Biochemist: Which surface of the phage tail protein does this nanobody cover?

Target: MKLRDKILNVQDIRAEKLEVPEWGVEVLVKALKGSQRAELLQNNINAKTGEMNLKTLYTELVIASTCDPETQEPVFASSDRDTLAEKSGAVLERIAQLAMRLSGLTQNAVDGMAKN

Starting nanobody: QVQLVETGGGSVQAGDSLTLSCAASERIESLFYLGWYRQVPGKEREPVAALYVRFDFINYADSVEGRFTISRDNAKNTMYLRMSSLKPEDTAVYYCAAGDRSGGTLPLAYWGQGTQVTVSS

Structure prediction before any mutation:
């Protein structure tokens, strides 16, 4: 097998279980794929103003990242967006922040490697 | 309350480069958003380049992508806009802007006074 084929066939997506007591469940939070990160961020920026809608961004991150820990399948679909948007902002933010951390999006992780 | 001061504007020829600076009175690494906007008289102010600090994500307007680069130096509390391959249509007043977190939308709460960039053909 060529190196290219070996790399493309390997799963490199980080995941971490998260207790969500407010919902009475445990979920599996998966890192975003490279293609998902940029798309989600850009889709939540108003091109005319440059303003980012954090509420809709965090909801989209939850949909994209939250999986069943036993089946590893996504828990939510896009059709759940409006219902999820009515859930606790703090819970949505907590899940979204874990997804971003697993995806290497935290400033501290990037800055720590890039400094000096 | 964050104060922002732009410097580095001026008159240049088409094809030249120019770097704008935006000094902040407080730590820029604790802000959520840093950005550059521009305004031509008689038109609305438009975004040019934005750094969403919390996400380590940069977004550019289509008209400047590949020519302009936003960056920052946290130690100096300063944001930069390096403008290359300047065109006459880049002539505008350039503003730096910053925002902190909000409940659902990132409002642009702090604005600089603006610096003129003029590009002659």
């Amino acid at each position: 097998m060529k190196l290219r084929d070996k790399i493309l066939n390997v799963q490199d997506i980080r995941a971490e279980k998260l207790e969500v007591p407010e919902w009475g469940v445990e979920v599996l939070v998966k890192a975003l794929k490279g293609s998902q990160r940029a798309e989600l961020l850009q889709n939540n920026i108003n091109a005319k103003t440059g303003e980012m809608n954090l509420k809709t961004l965090y909801t989209e991150l939850v949909i994209a990242s939250t999986c069943d820990p036993e089946t590893q399948e996504p828990v939510f679909a896009s059709s759940d967006r409006d219902t999820l948007a009515e859930k606790s902002g703090a819970v949505l933010e907590r899940i979204a922040q874990l997804a971003m951390r697993l995806s290497g999006l935290t400033q501290n992780a990037v800055d720590g490697m890039a400094k000096n | 309350q964050v104060q922002l001061v732009e410097t580095g504007g001026g008159s240049v020829q088409a094809g030249d480069s120019l770097t704008l600076s935006c000094a902040a009175s407080e730590r820029i690494e604790s802000l959520f958003y840093l950005g550059w906007y521009r305004q031509v008289p008689g038109k609305e102010r438009e975004p040019v380049a934005a750094l969403y600090v919390r996400f380590d994500f940069i977004n550019y307007a289509d008209s400047v992508e590949g020519r302009f680069t936003i960056s920052r130096d946290n130690a100096k509390n300063t944001m930069y806009l390096r403008m290359s391959s300047l065109k006459p249509e880049d002539t505008a007043v350039y503003y730096c802007a910053a925002g902190d977190r909000s409940g659902g939308t990132l409002p642009l709460a702090y604005w600089g006074q603006g610096t003129q960039v003029t590009v002659s053909s």

Structural biologist: A largely hydrophobic patch of helices and a loop. All structures and binding effects here are computed, not measured. Numbering is sequential, with no antibody scheme, and residues are the nanobody's unless I assign them to the target.

Biochemist: Would Y52R with L108W hurt binding?

Structural biologist: Y52 in CDR2 rests against target I45 and M52 and hydrogen-bonds to target G50's backbone; L108 in CDR3 grazes target T49 and E51. Yes, the pair is predicted to hurt badly. No reliable pose emerges, perhaps because arginine cannot reproduce the ring's fit.

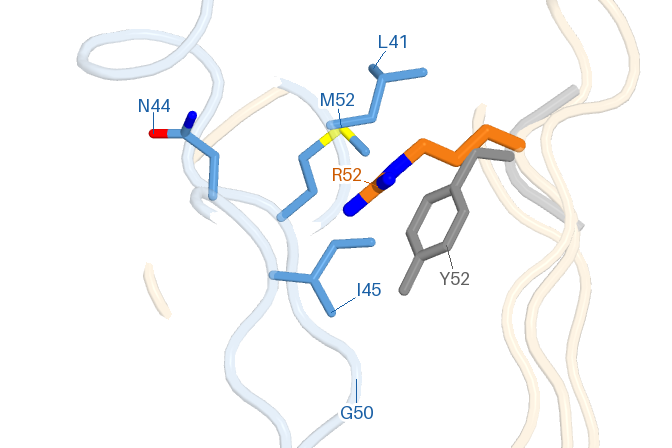
Y52R overlaid on the earlier pose near target I45, G50 and M52, with the old side chain gray, the new orange and the target blue. The close-ups each come from a single predicted structure, whose polar contacts are dashed; the description keeps to bonds found in a majority of the models.

Biochemist: What do F57V and S102N bring?

Structural biologist: F57 in CDR2 covers target A38, L41, Q42 and I45; S102 in CDR3 brushes target L54. Decline, predicted to be steep. The pose becomes uncertain; valine may be too short for that helical surface.

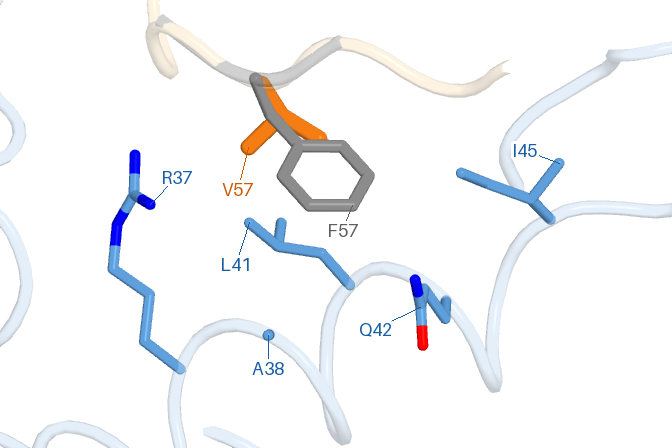
F57V overlaid on the earlier pose near target A38, L41, Q42 and I45.

Biochemist: True or false: F32M with S102V strengthens binding.

Structural biologist: F32 in CDR1 contacts target M52 and L54, and S102 skims the latter. False; predicted binding is essentially unchanged. Neither new residue makes steady contact, leaving that tolerance unexplained. The starting sequence remains the working design.

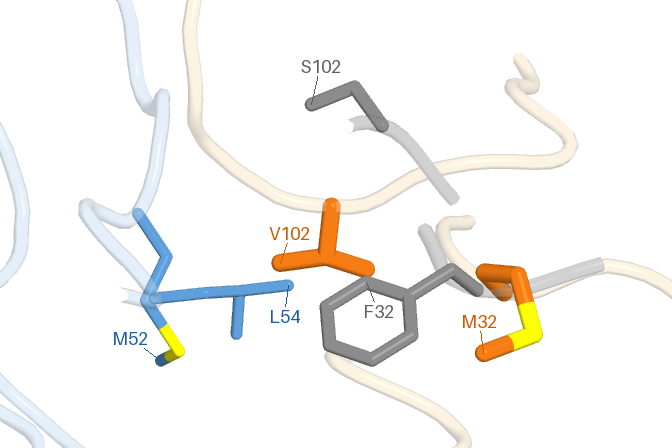
F32M and S102V beside target M52 and L54.

Biochemist: Are G104L and P107F beneficial?

Structural biologist: In CDR3, G104 grazes target L54 and K55, and P107 target E51. Yes, predicted binding improves, and both join the working design. The pose shifts: L104 nestles against target L54, K55, Y58 and G89, and binder R101 gains a salt bridge to target E93. F107 still just brushes the target, so leucine seems the likelier contributor, though neither replacement is isolated.

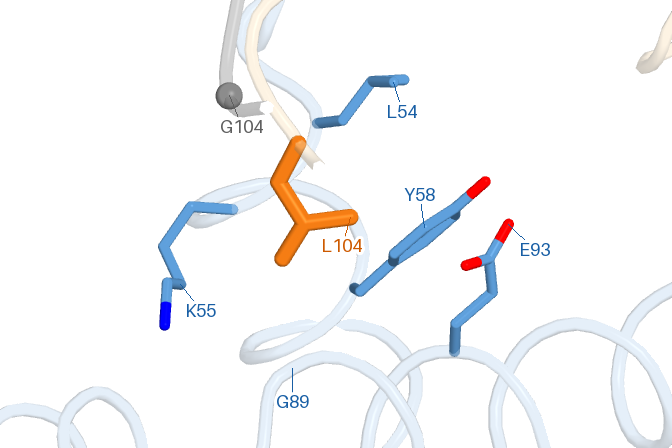
G104L beside target L54, K55, Y58 and G89.

Biochemist: Do Y33S and L106S make it a weaker binder?

Structural biologist: Y33 in CDR1 skims target G50; L106 in CDR3 leans on target M52 and L54. No, a stronger one in the model, and both carry forward. S33 has no stable contact, while S106 hydrogen-bonds to target M52's backbone, which may suit a small polar neighbor.

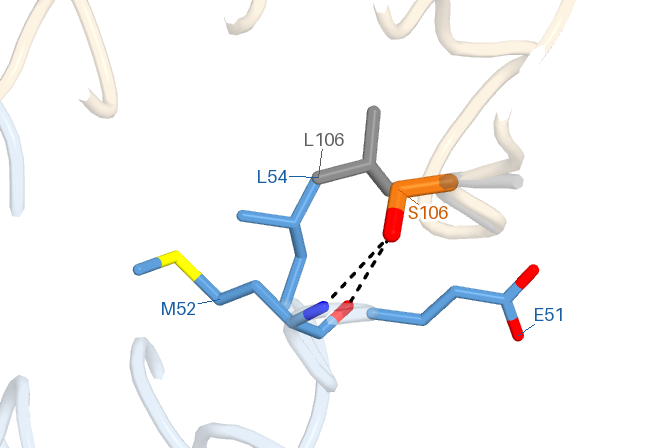
L106S beside target E51, M52 and L54.

Biochemist: Which way do F57D and S106Y push binding?

Structural biologist: F57 covers the helix around target L41; S106 bonds to target M52's backbone. Sharply downward, by prediction, with no dependable pose. Charge on a hydrophobic patch and crowding by tyrosine are both plausible causes.

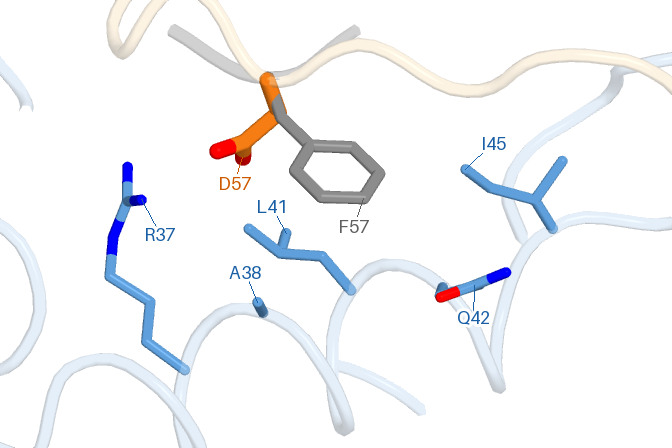
F57D overlaid on the earlier pose near target L41 and I45.

Biochemist: Would V53Q with T105E hurt?

Structural biologist: Neither V53 in CDR2 nor T105 in CDR3 touches the target steadily. No real effect is predicted, and neither is kept. The new side chains also stay unengaged, probably explaining this, although L108 picks up target E51.

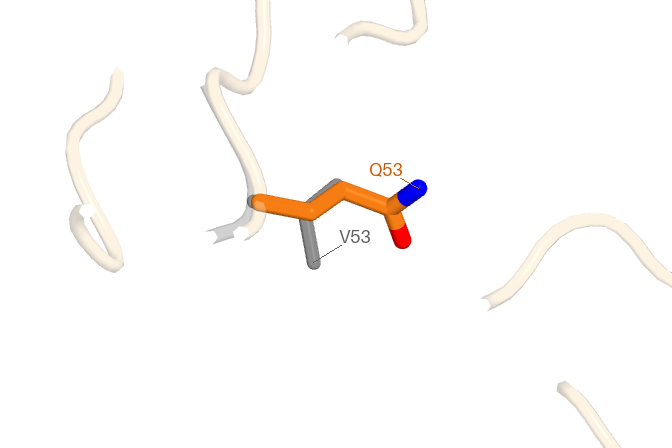
V53Q, with no target residue close enough to draw.

Biochemist: A verdict on F32L with I58T?

Structural biologist: F32 lies against target M52 and L54; I58 in CDR2 has no steady partner. Decline, the model says. L32 retains only target L54, and framework P47 loses target T49, though L108 gains target E51. Leucine may lack the ring's reach.

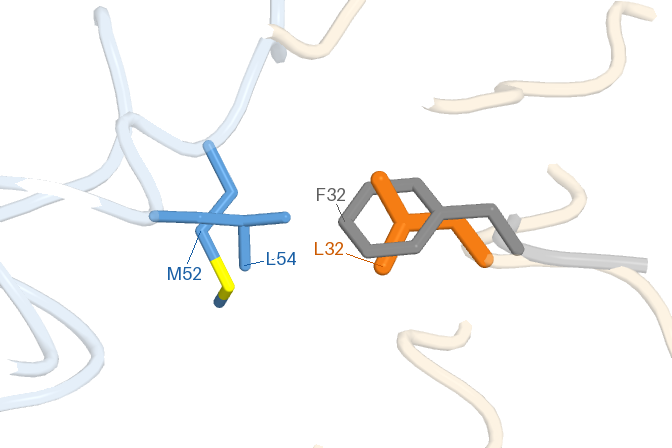
F32L beside target M52 and L54.

Biochemist: True or false: F55L with F107G strengthens binding.

Structural biologist: F55 in CDR2 sits among target L41, M52, L54, L57, Y58 and M100, its backbone hydrogen-bonded to target R37; F107 brushes target E51. False; predicted binding is much weaker. In a shifted pose, L55 keeps only target M52 and M100, G107 has no steady contact, and R101 and L104 lose packing. Leucine probably underfills this hydrophobic pocket.

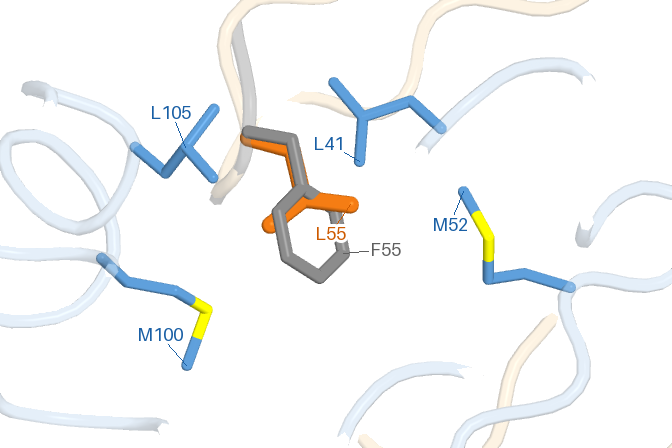
F55L near target L41, M52 and M100, with the old binder overlaid on the new pose.

Biochemist: Can F57L with S106N be considered beneficial?

Structural biologist: F57 spans target A38, L41, Q42 and I45; S106 holds target M52's backbone. No, it is predicted to be highly detrimental. L57 reaches only target L41, and N106 touches target M52 without the hydrogen bond. Either loss could matter.

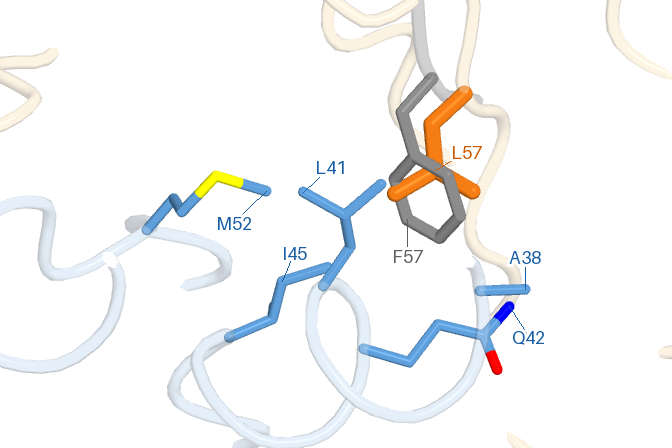
F57L beside target A38, L41, Q42 and I45.

Biochemist: Do R54L and S106R weaken binding?

Structural biologist: R54 in CDR2 forms a salt bridge with target E93; S106 bonds to target M52. Yes, greatly, in the prediction. Both bonds vanish as the pose moves: the leucine grazes target L105, T106 and V110, and the arginine target E51. Binder L104 also loses packing, which probably adds to the cost.

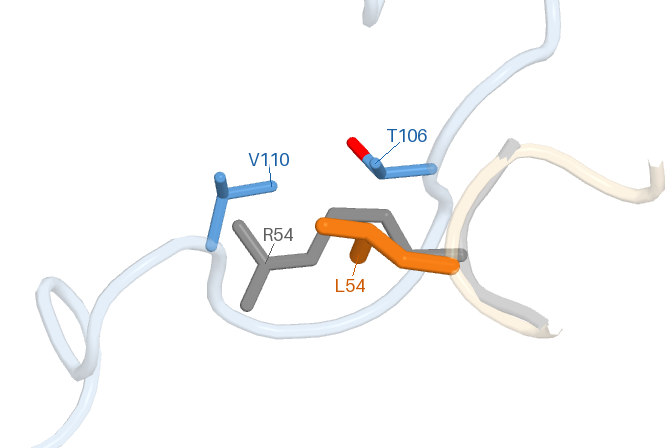
R54L near target T106 and V110, with the old binder overlaid on the new pose.

Biochemist: In which direction do F55W and R101Y move binding?

Structural biologist: F55 fills the hydrophobic pocket; R101 in CDR3 contacts target L54 and pairs with target E93. Far downward, as modelled. No trustworthy pose remains; tryptophan may be too bulky, and tyrosine cannot form the salt bridge.

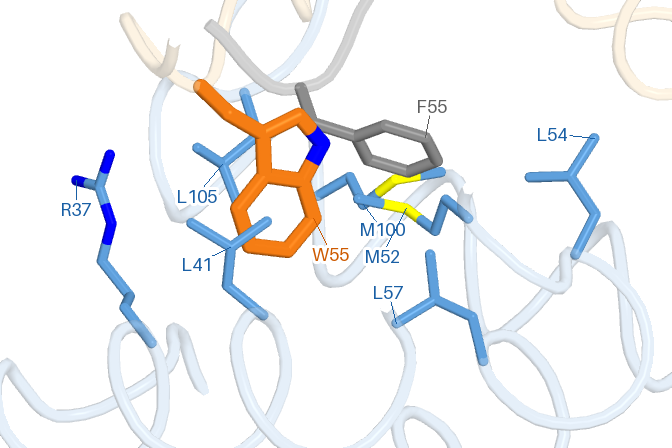
F55W beside target L41, M52, L57 and M100.

Biochemist: Would F32M with F107W hurt?

Structural biologist: F32 meets target M52 and L54; F107 skims target E51. Yes, it's predicted to hurt. M32 keeps only target L54. W107 settles against target E51 and M52, but S106 loses its hydrogen bond and L104 loses target L54, suggesting the added contacts don't repay the losses.

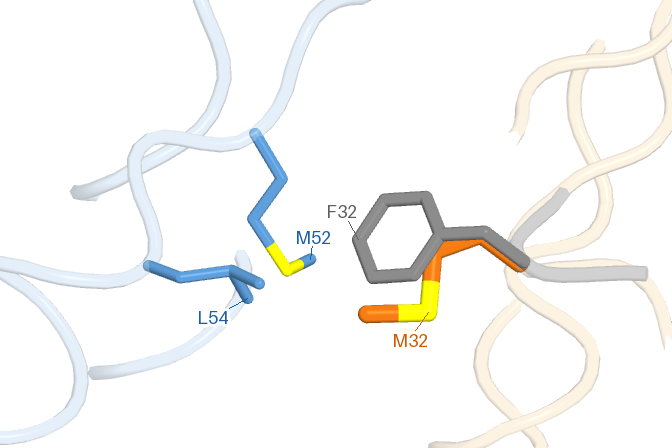
F32M beside target M52 and L54.

Biochemist: Sum up R54E with L104G.

Structural biologist: R54 pairs with target E93; L104 rests on target L54, K55 and Y58. Decline is the prediction. The pose shifts, E54 finds no steady partner, and R101 loses its salt bridge too. G104 makes backbone hydrogen bonds with target L54 and K55, perhaps cushioning the loss.

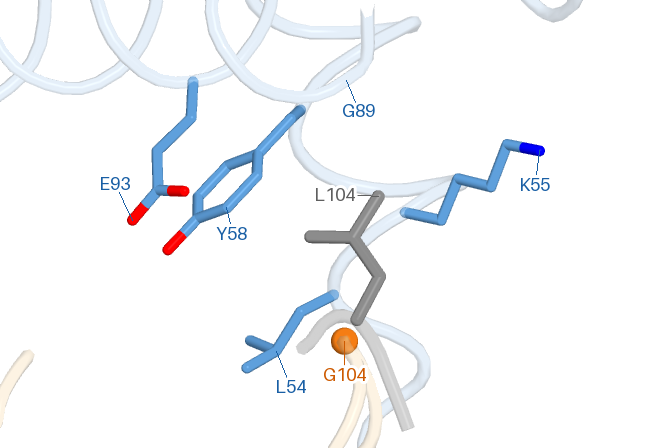
L104G beside target L54, K55 and Y58.

Biochemist: True or false: R54V with R101H strengthens binding.

Structural biologist: Both arginines pair with target E93, and R101 also contacts target L54. False; modelled binding falls steeply. In an altered pose, V54 grazes target T106, N108 and A109, and H101 target L54. Losing both salt bridges is the likely reason.

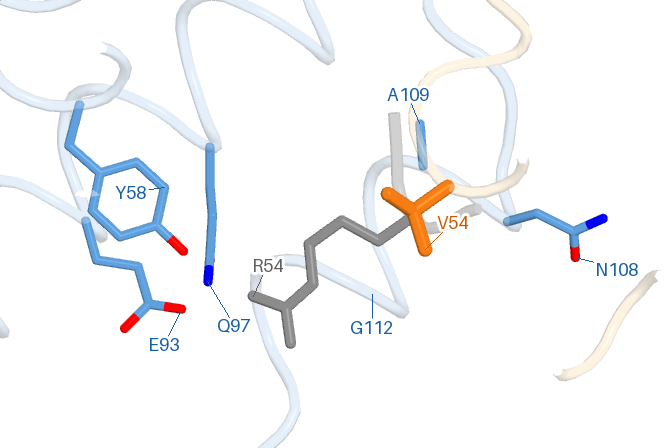
R54V near target E93, N108 and A109.

Biochemist: Is D56R with F57V beneficial?

Structural biologist: D56 in CDR2 lightly touches target R37; F57 covers the helix around target L41. No, it is expected to be very harmful. No convincing pose forms. Valine again removes the ring, and R56 might repel target R37.

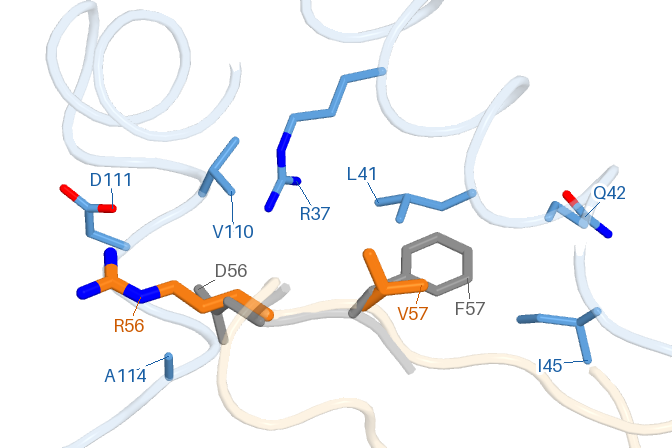
F57V and D56R overlaid on the earlier pose near target R37, L41 and I45.

Biochemist: Do D56S and G103L make a weaker binder?

Structural biologist: D56 brushes target R37, and G103 in CDR3 target L54. Yes, far weaker by prediction. S56 skims target R37 and L105, and L103 target L54, Y58 and E93. Binder L104 trades much of its packing for backbone hydrogen bonds, so glycine may help shape this loop.

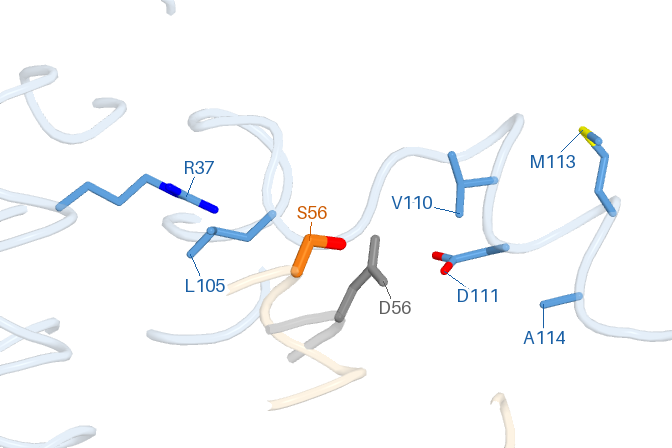
D56S near target R37 and L105.

Biochemist: Which design is best overall?

Structural biologist: The one carrying Y33S, G104L, L106S and P107F. It is predicted to bind far better than the start, with moderate confidence in its interface.

Its sequence: QVQLVETGGGSVQAGDSLTLSCAASERIESLFSLGWYRQVPGKEREPVAALYVRFDFINYADSVEGRFTISRDNAKNTMYLRMSSLKPEDTAVYYCAAGDRSGLTSFLAYWGQGTQVTVSS

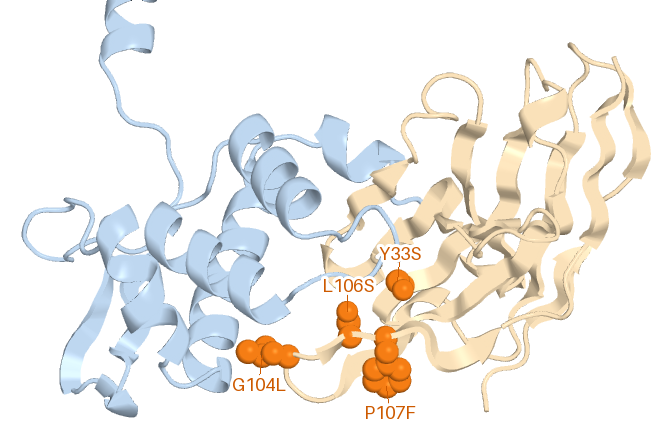
The final complex, target pale blue and binder pale orange, with side chains that differ from the start as orange spheres.

Biochemist: What does this target want from a binder?

Structural biologist: The predictions favor an aromatic CDR2: Y52 against target I45 and M52, F55 in the hydrophobic pocket, and F57 across the helix bearing target L41. They also favor arginines at 54 and 101 for target E93, leucine at 104 against target L54 and Y58, and a small hydrogen-bonding residue at 106. F32 adds packing, though one early design tolerates its loss.

They disfavor smaller or charged residues at 57, resizing F55, enlarging S106 or G103, and removing the salt bridges. Since replacements come in pairs, each single-position preference remains an inference.